The target, a MuT/NUDIX protein, had this sequence: MLKIRKRRRSTAIIETPRGILVVAGRRGLYVLPGGGTNKGESITQAIVRELKEETGLIVTGARFLFEHAGHVQRAYSGIYFKDYHTVYLIKASGIARPLNEVKYINYYSPDSEIKLSRTTKEIIDRFYEFKRTII

The starting binder, a nanobody of 120 residues, had this one: QVQLVESGGGLVQPGGSLRLSCAASGFTVSDYFMSWVRQAPGEGFEWVSSIFGGVQNNDGDSAKGRFTTSRDDAKNTLYLQMSNLQPEDTGVYYCATGWWYGDLSSIESWGQGTQVTVSS

A model of the two together, with the target as the first chain:
């Protein structure tokens, strides 16, 4: 019987005058900053850690936006995963820099030609819709 | 309903200590950016500290190094440990769900406040 493991991931929307902060590794595929939890780590601890590790940014504000279900994926072990993103609107201080596994930083707007992952595009589209509905 | 109830205020001498508590209901404290904000008599509001993901923000306040924010997740309660209190720390202390440090417009819920008076 096929078993799908659910994984919690932290995901940050950082809105700046230049657009929404996105990061990429060497492949140049941009994603929202964030990641999975380490053992014993809460989702809010993970987003604080990931932002500092990936960009050097310090969280100065955080508002929960929504949960976003990713797509079913298969690991090399044969286990199926479905990532669940806990999406926060984040305010941060400092200057974002590519750190550790991040090689590129960019700022996304609807007019950008930035290559986003499928899930990142979905989350950003929901954020824009969320803003229009709230405002 | 979101509810925040502060307690632990009182009269202390300069150099004294107090621990403020904020009992929260209607939401889980550890999932949110939580803040302490104060107001001295006749003054505006001043951000004291915030906590999110186990990390405290307290830049730019006069209490730097003297106050520690923590929480007890089992009790859904936020704490402010204040030490070496001075007369300028006198005011009403509020627990708040302000999600952007230093931006009063980000505050969605306030407690009723607890009075702290530091007097020789």
């Amino acid at each position: 019987m096929l078993k799908i493991r659910k994984r919690r991931r932290s995901t940050a929307i950082i809105e700046t005058p230049r657009g929404i902060l996105v990061v990429a590794g060497r492949r140049g595929l941009y994603v929202l900053p964030g990641g999975g939890t380490n053992k014993g780590e809460s989702i809010t601890q993970a987003i604080v850690r990931e932002l500092k590790e990936e960009t050097g940014l310090i969280v100065t504000g955080a508002r929960f936006l929504f949960e976003h279900a990713g797509h079913v994926q298969r690991a090399y072990s044969g286990i199926y995963f479905k990532d669940y993103h806990t999406v926060y609107l984040i305010k941060a201080s400092g200057i974002a820099r590519p750190l550790n596994e991040v090689k590129y930083i960019n700022y996304y707007s609807p007019d950008s030609e930035i290559k986003l992952s499928r899930t990142t595009k979905e989350i950003i589209d929901r954020f824009y819709e969320f803003k229009r509905t709230i405002i | 309903q979101v509810q925040l109830v502060e307690s632990g205020g009182g009269l202390v001498q300069p150099g004294g200590s107090l621990r403020l508590s904020c009992a929260a209901s209607g939401f889980t404290v550890s999932d949110y950016f939580m803040s302490w904000v104060r107001q001295a008599p006749g003054e505006g509001f001043e951000w004291v500290s915030s906590i999110f993901g186990g990390v405290q923000n307290n830049d730019g306040d006069s209490a730097k190094g003297r106050f520690t924010t923590s929480r007890d997740d089992a009790k859904n309660t936020l704490y402010l440990q204040m030490s070496n209190l001075q007369p300028e720390d006198t005011g009403v202390y509020y627990c708040a769900t302000g999600w952007w440090y230093g931006d009063l417009s980000s505050i969605e819920s306030w407690g009723q406040g607890t009075q702290v008076t530091v007097s020789s």

Residues are numbered sequentially along each chain, not by an antibody scheme. The site on the target joined a helix bearing T44, Q45 and V48, preceded by loop residue S42, to strands spanning V59 to R63 and Y88 to K91. The binder's F52 lay between helix and strands, while its CDR3 loop formed backbone hydrogen bonds along a strand edge. All structures and changes in binding described here were computed, and none was checked by measurement.

The first variant combined F52L, G53E and G54A in CDR2, and its predicted recognition of the target deteriorated sharply. In the parent, F52 packed against target T44, I47, V48, V59, A62 and Y88, and the glycines grazed the helix. The variant could not be placed reliably. A smaller side chain at 52 or crowding beside the helix could have been responsible, and the starting design remained the parent.

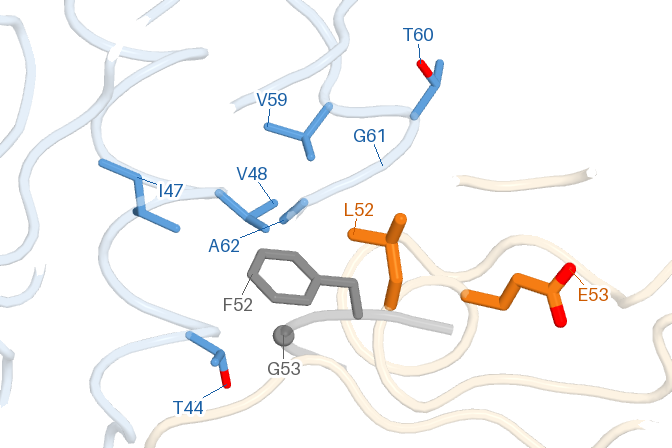
F52L and G53E near target T44, V48 and V59, with old side chains gray, new ones orange and target residues blue. Here and below, any dashes link polar atoms that lie close in one sampled model; some don't hold up in repeat predictions, and the text doesn't count them.

Together, F33W, Q56P and N57K rendered the binder far less potent in the prediction. F33 in CDR1 had rested on target T60, G61 and A62. In CDR2, N57 had hydrogen-bonded to the backbone of target V59, while Q56 had no lasting contact. No dependable binding geometry emerged, leaving the cause unresolved, and all were discarded.

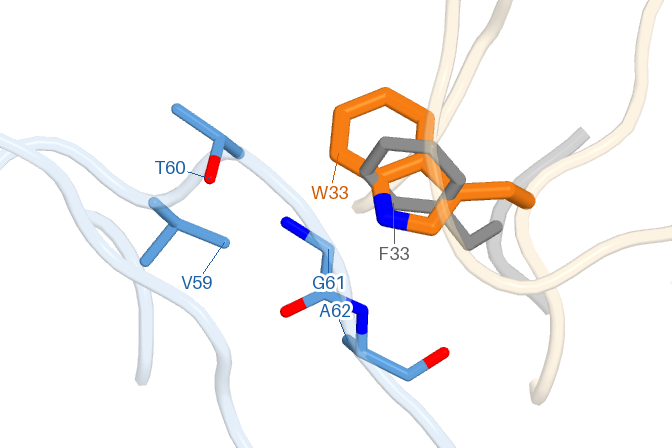
F33W beside target V59, T60, G61 and A62.

A variant carrying S30E and D31M in CDR1 was predicted to bind more strongly than the parent. S30 had only brushed target T44, whereas E30 packed against target S42, hydrogen-bonded to S42 and T44, and added a backbone hydrogen bond to T44. M31 retained the backbone bond to target Y88, although the binder's W99 stopped packing on target A62. Glutamate's longer reach plausibly suited the hydroxyl groups at the start of the helix, but neither mutation was tested alone. Both were carried forward.

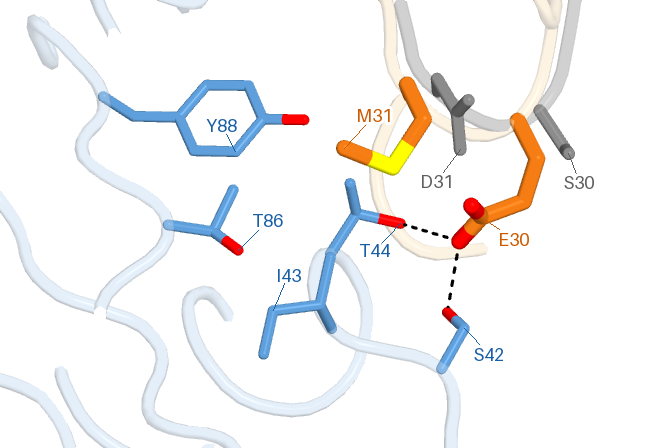
S30E and D31M with target S42, T44 and Y88.

The F52L variant's computed affinity fell far below that of this new parent. Leucine still touched target T44, V48, V59 and A62 but no longer reached I47 or Y88. New contacts elsewhere, from the binder's M31 and Y32 to target F64 and from its G53 backbone to target T44, did not compensate. The aromatic ring probably filled the hydrophobic space between helix and strands more completely, and F52 was retained.

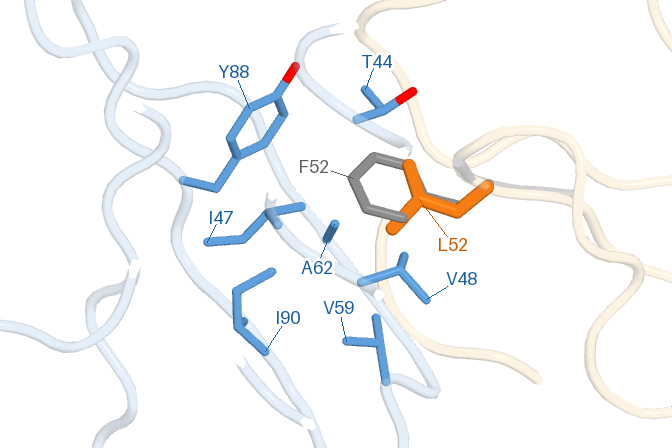
F52L among target T44, I47, V48, V59, A62 and Y88.

When F52Q was made with W99Q and W100Y in CDR3, modelled recognition deteriorated greatly. In the parent, W99 lay against target R63 and shared a backbone hydrogen bond with A62, while W100 covered target G61, L89 and K91. The variant found no convincing position and was dropped. A polar glutamine in the largely hydrophobic surroundings of F52 was a likely liability, though the CDR3 mutations may have contributed.

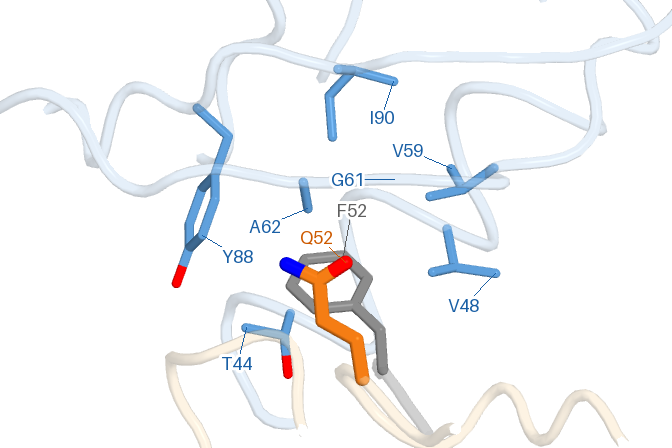
F52Q, with the variant laid onto the parent's pose, near target T44, V48, V59 and Y88.

Y32H, N57I and W99F, one in each CDR, made the binder more potent in the prediction. I57 exchanged asparagine's hydrogen bond to target V59 for packing against target T60. F99 preserved the backbone bond to target A62 and the packing on R63. H32 gave up a marginal contact with target F64, and the binder's E108 lost its salt bridge to target R63. The new nonpolar contact may have helped, but credit could not be divided. This variant became the parent.

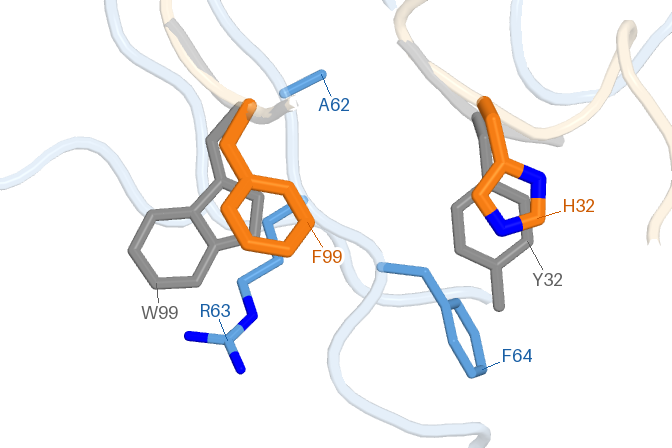
W99F and Y32H beside target A62, R63 and F64.

With E30N and F99Y, the binder was expected to bind about as strongly as the parent. N30 kept only the backbone hydrogen bond to target T44, and Y99 reproduced phenylalanine's contacts with target A62 and R63. Unless the mutations offset each other, glutamate's additional hydrogen bonds were dispensable and the tyrosine hydroxyl added little. Neither was adopted.

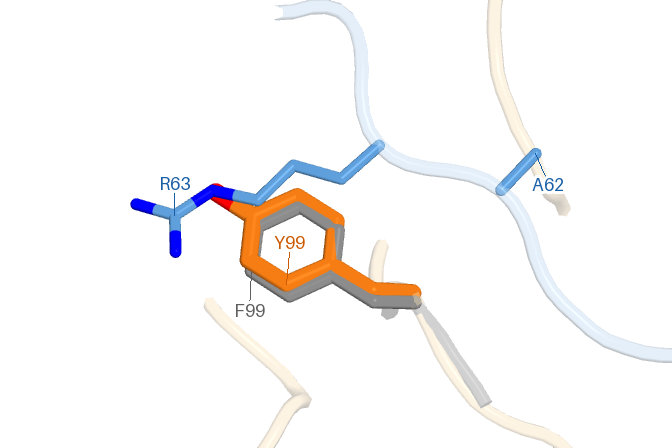
F99Y beside target A62 and R63.

The predicted affinity of the variant with E30G, F33Y and G53D decreased steeply. The parent's E30 had bonded to target S42 and T44, its F33 had covered the strand from target T60 to A62, and its G53 had skimmed the helix. With no trustworthy model of the new complex, the loss could not be traced to any one contact. The parent was kept.

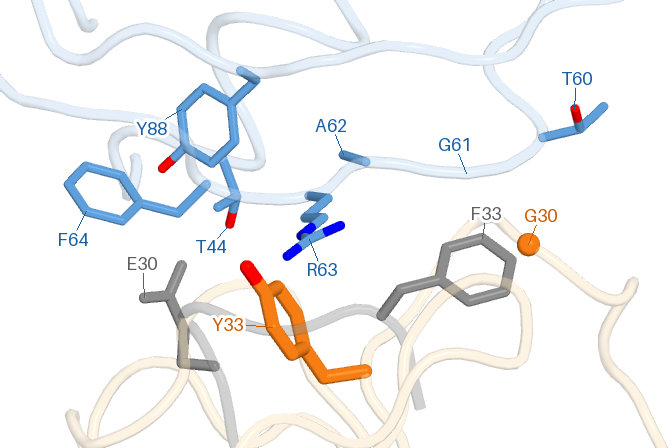
F33Y and E30G with target T44, T60, G61 and A62.

When W100I was made alone, predicted recognition continued essentially unaltered. Tryptophan had spanned target G61, A62, L89 and K91, whereas isoleucine reached only K91. However, the binder's F99 now met target L89, and its E108 regained the salt bridge to target R63. These neighbors apparently made up the difference, and the mutation was not carried forward.

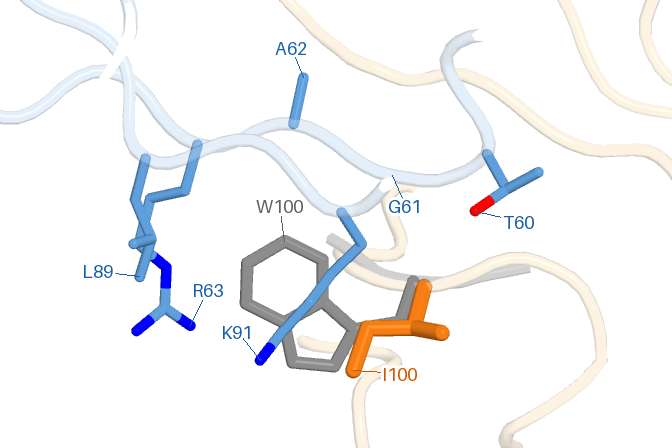
W100I near target G61, A62, L89 and K91.

W100G rendered the modelled binder more potent than the parent. Glycine merely grazed target T60, G61 and K91, but the adjacent binder residue, F99, gained packing against target G61, L89 and K91. Removing the side chain, or freeing the backbone, may have let the phenyl ring settle onto surface that tryptophan had occupied, a shift that isoleucine allowed only in part. W100G was incorporated into the parent.

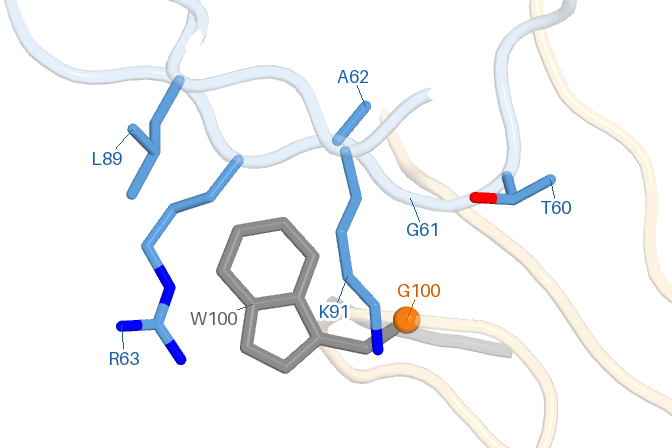
W100G near target T60, G61, L89 and K91.

G53D was then evaluated alone, and this binder was predicted to bind far more weakly. Glycine had lain close to target T44, Q45 and V48, and with aspartate the complex could not be modelled with confidence. There was probably little room for a side chain against the helix, which would also fit the earlier variants containing G53E or G53D. Glycine stayed.

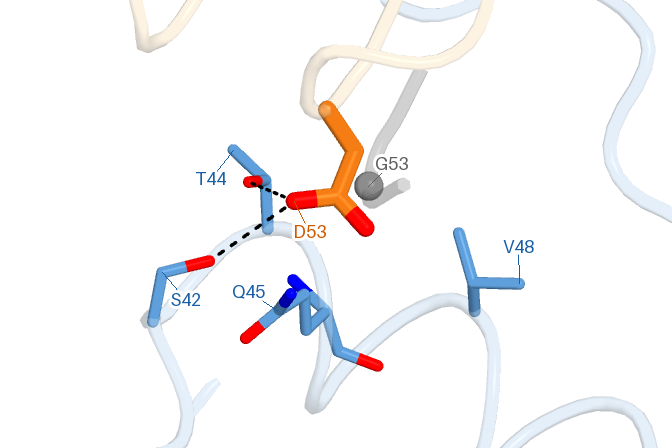
G53D facing target S42, T44, Q45 and V48.

For the variant with E30K, Y101K and S106K, computed affinity decreased greatly. K30 retained only the backbone bond to target T44. In CDR3, K101 preserved the backbone bond to target T60, and K106 lost a faint contact with target R63. These changes hardly explained so large an effect, since E30N had shed the same bonds without evident cost. Added positive charge near target R63 and K91 was one possible cause. None of the lysines was kept.

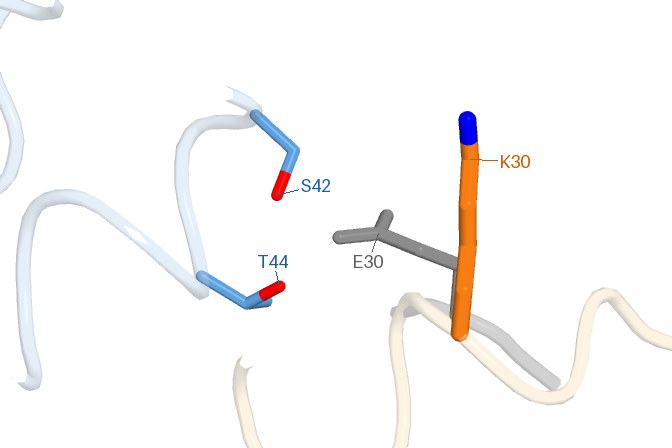
E30K beside target S42 and T44.

Once V55Y was introduced in CDR2, predicted recognition deteriorated. Valine had packed against V48 on the target helix, whereas tyrosine lay against target I58 instead. The larger ring may not have fitted where valine sat, and its new contact was apparently a poor substitute. V55 was retained.

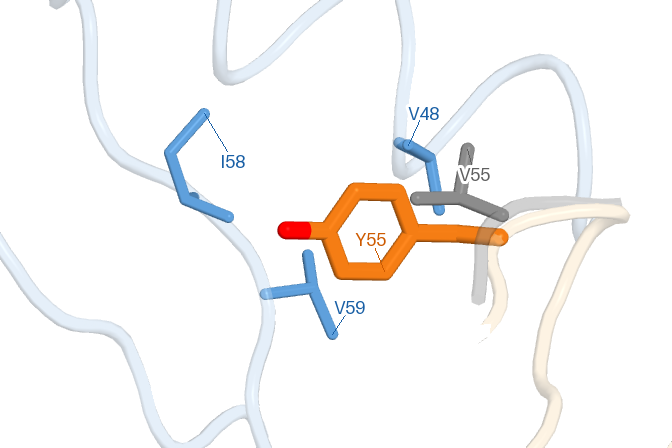
V55Y with target V48, I58 and V59.

E30S, I57F and F99W left the binder far less potent in the prediction. S30 held only the backbone bond to target T44. F57 packed on target V59 and T60, which I57 only brushed in this parent, while W99 gained a backbone bond to target A62 but left G61. Elsewhere, the binder's M31 and F52 reached target I43 and I47, respectively, and its V55 lost target V48. The bulkier rings may have shifted the binder unfavorably, though the contacts gave no clear explanation. The parent was unchanged.

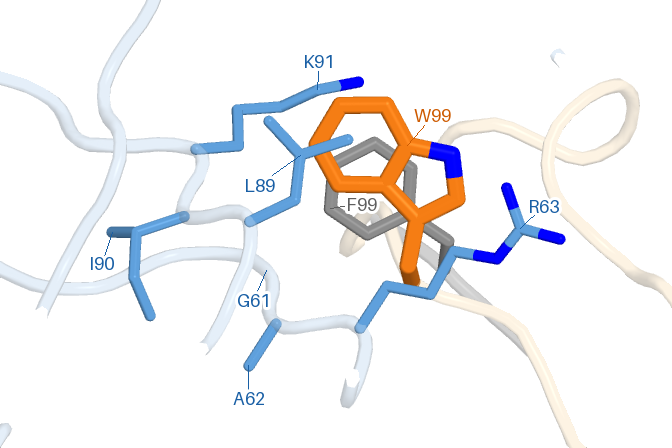
F99W against target G61, A62, R63, L89 and K91.

A variant with E30S, G53I and Y101H was predicted to bind much more weakly than the parent. E30 had bonded to target S42 and T44, G53 had bordered the helix, and Y101 had paired its backbone with target T60. No reliable arrangement was found for the variant, which was set aside. Crowding by isoleucine would agree with the G53D result, although the other mutations could have contributed.

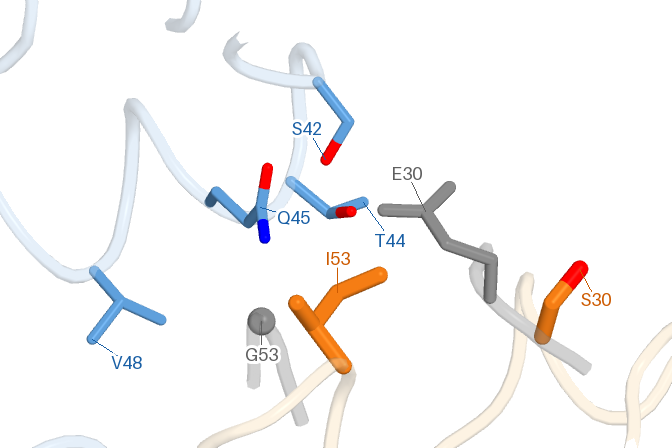
G53I and E30S near target S42, T44, Q45 and V48.

The best design overall carried S30E, D31M, Y32H, N57I, W99F and W100G. It was predicted to bind far better than the starting nanobody, through a confidently modelled interface.

Its sequence was: QVQLVESGGGLVQPGGSLRLSCAASGFTVEMHFMSWVRQAPGEGFEWVSSIFGGVQINDGDSAKGRFTTSRDDAKNTLYLQMSNLQPEDTGVYYCATGFGYGDLSSIESWGQGTQVTVSS

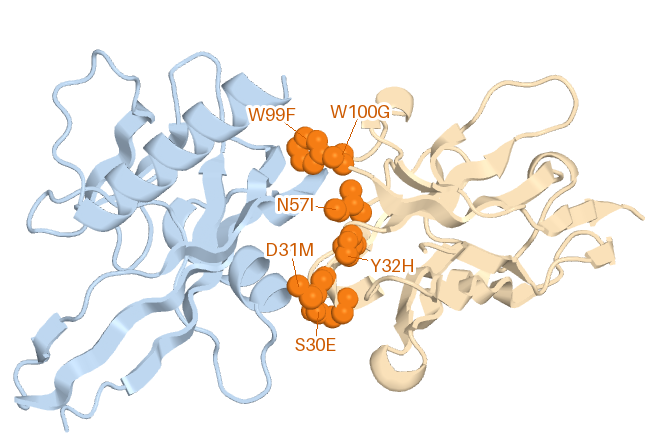
The final complex, with the target pale blue, the binder pale orange and side chains that differ from the start as orange spheres.

The predictions favored a binder with aromatic rings at the center of its interface: F52 between the target's helix and strands, F33 over target T60 to A62, and F99 across target G61 to R63, L89 and K91. Small neighbors were preferred, with glycine at 53, glycine at 100 and a compact valine at 55 against target V48. Around this core lay polar contacts, from binder E30 to target S42 and T44, from the binder backbone at 31 and 101 to target Y88 and T60, and from binder E108 to target R63.

Single mutations argued against replacing the ring at 52 with leucine, placing aspartate at 53 or enlarging 55 to tyrosine. Combined mutations suggested, less firmly, avoiding other side chains at 53, added lysines around the interface, and larger rings at 33 or at 57 and 99 together.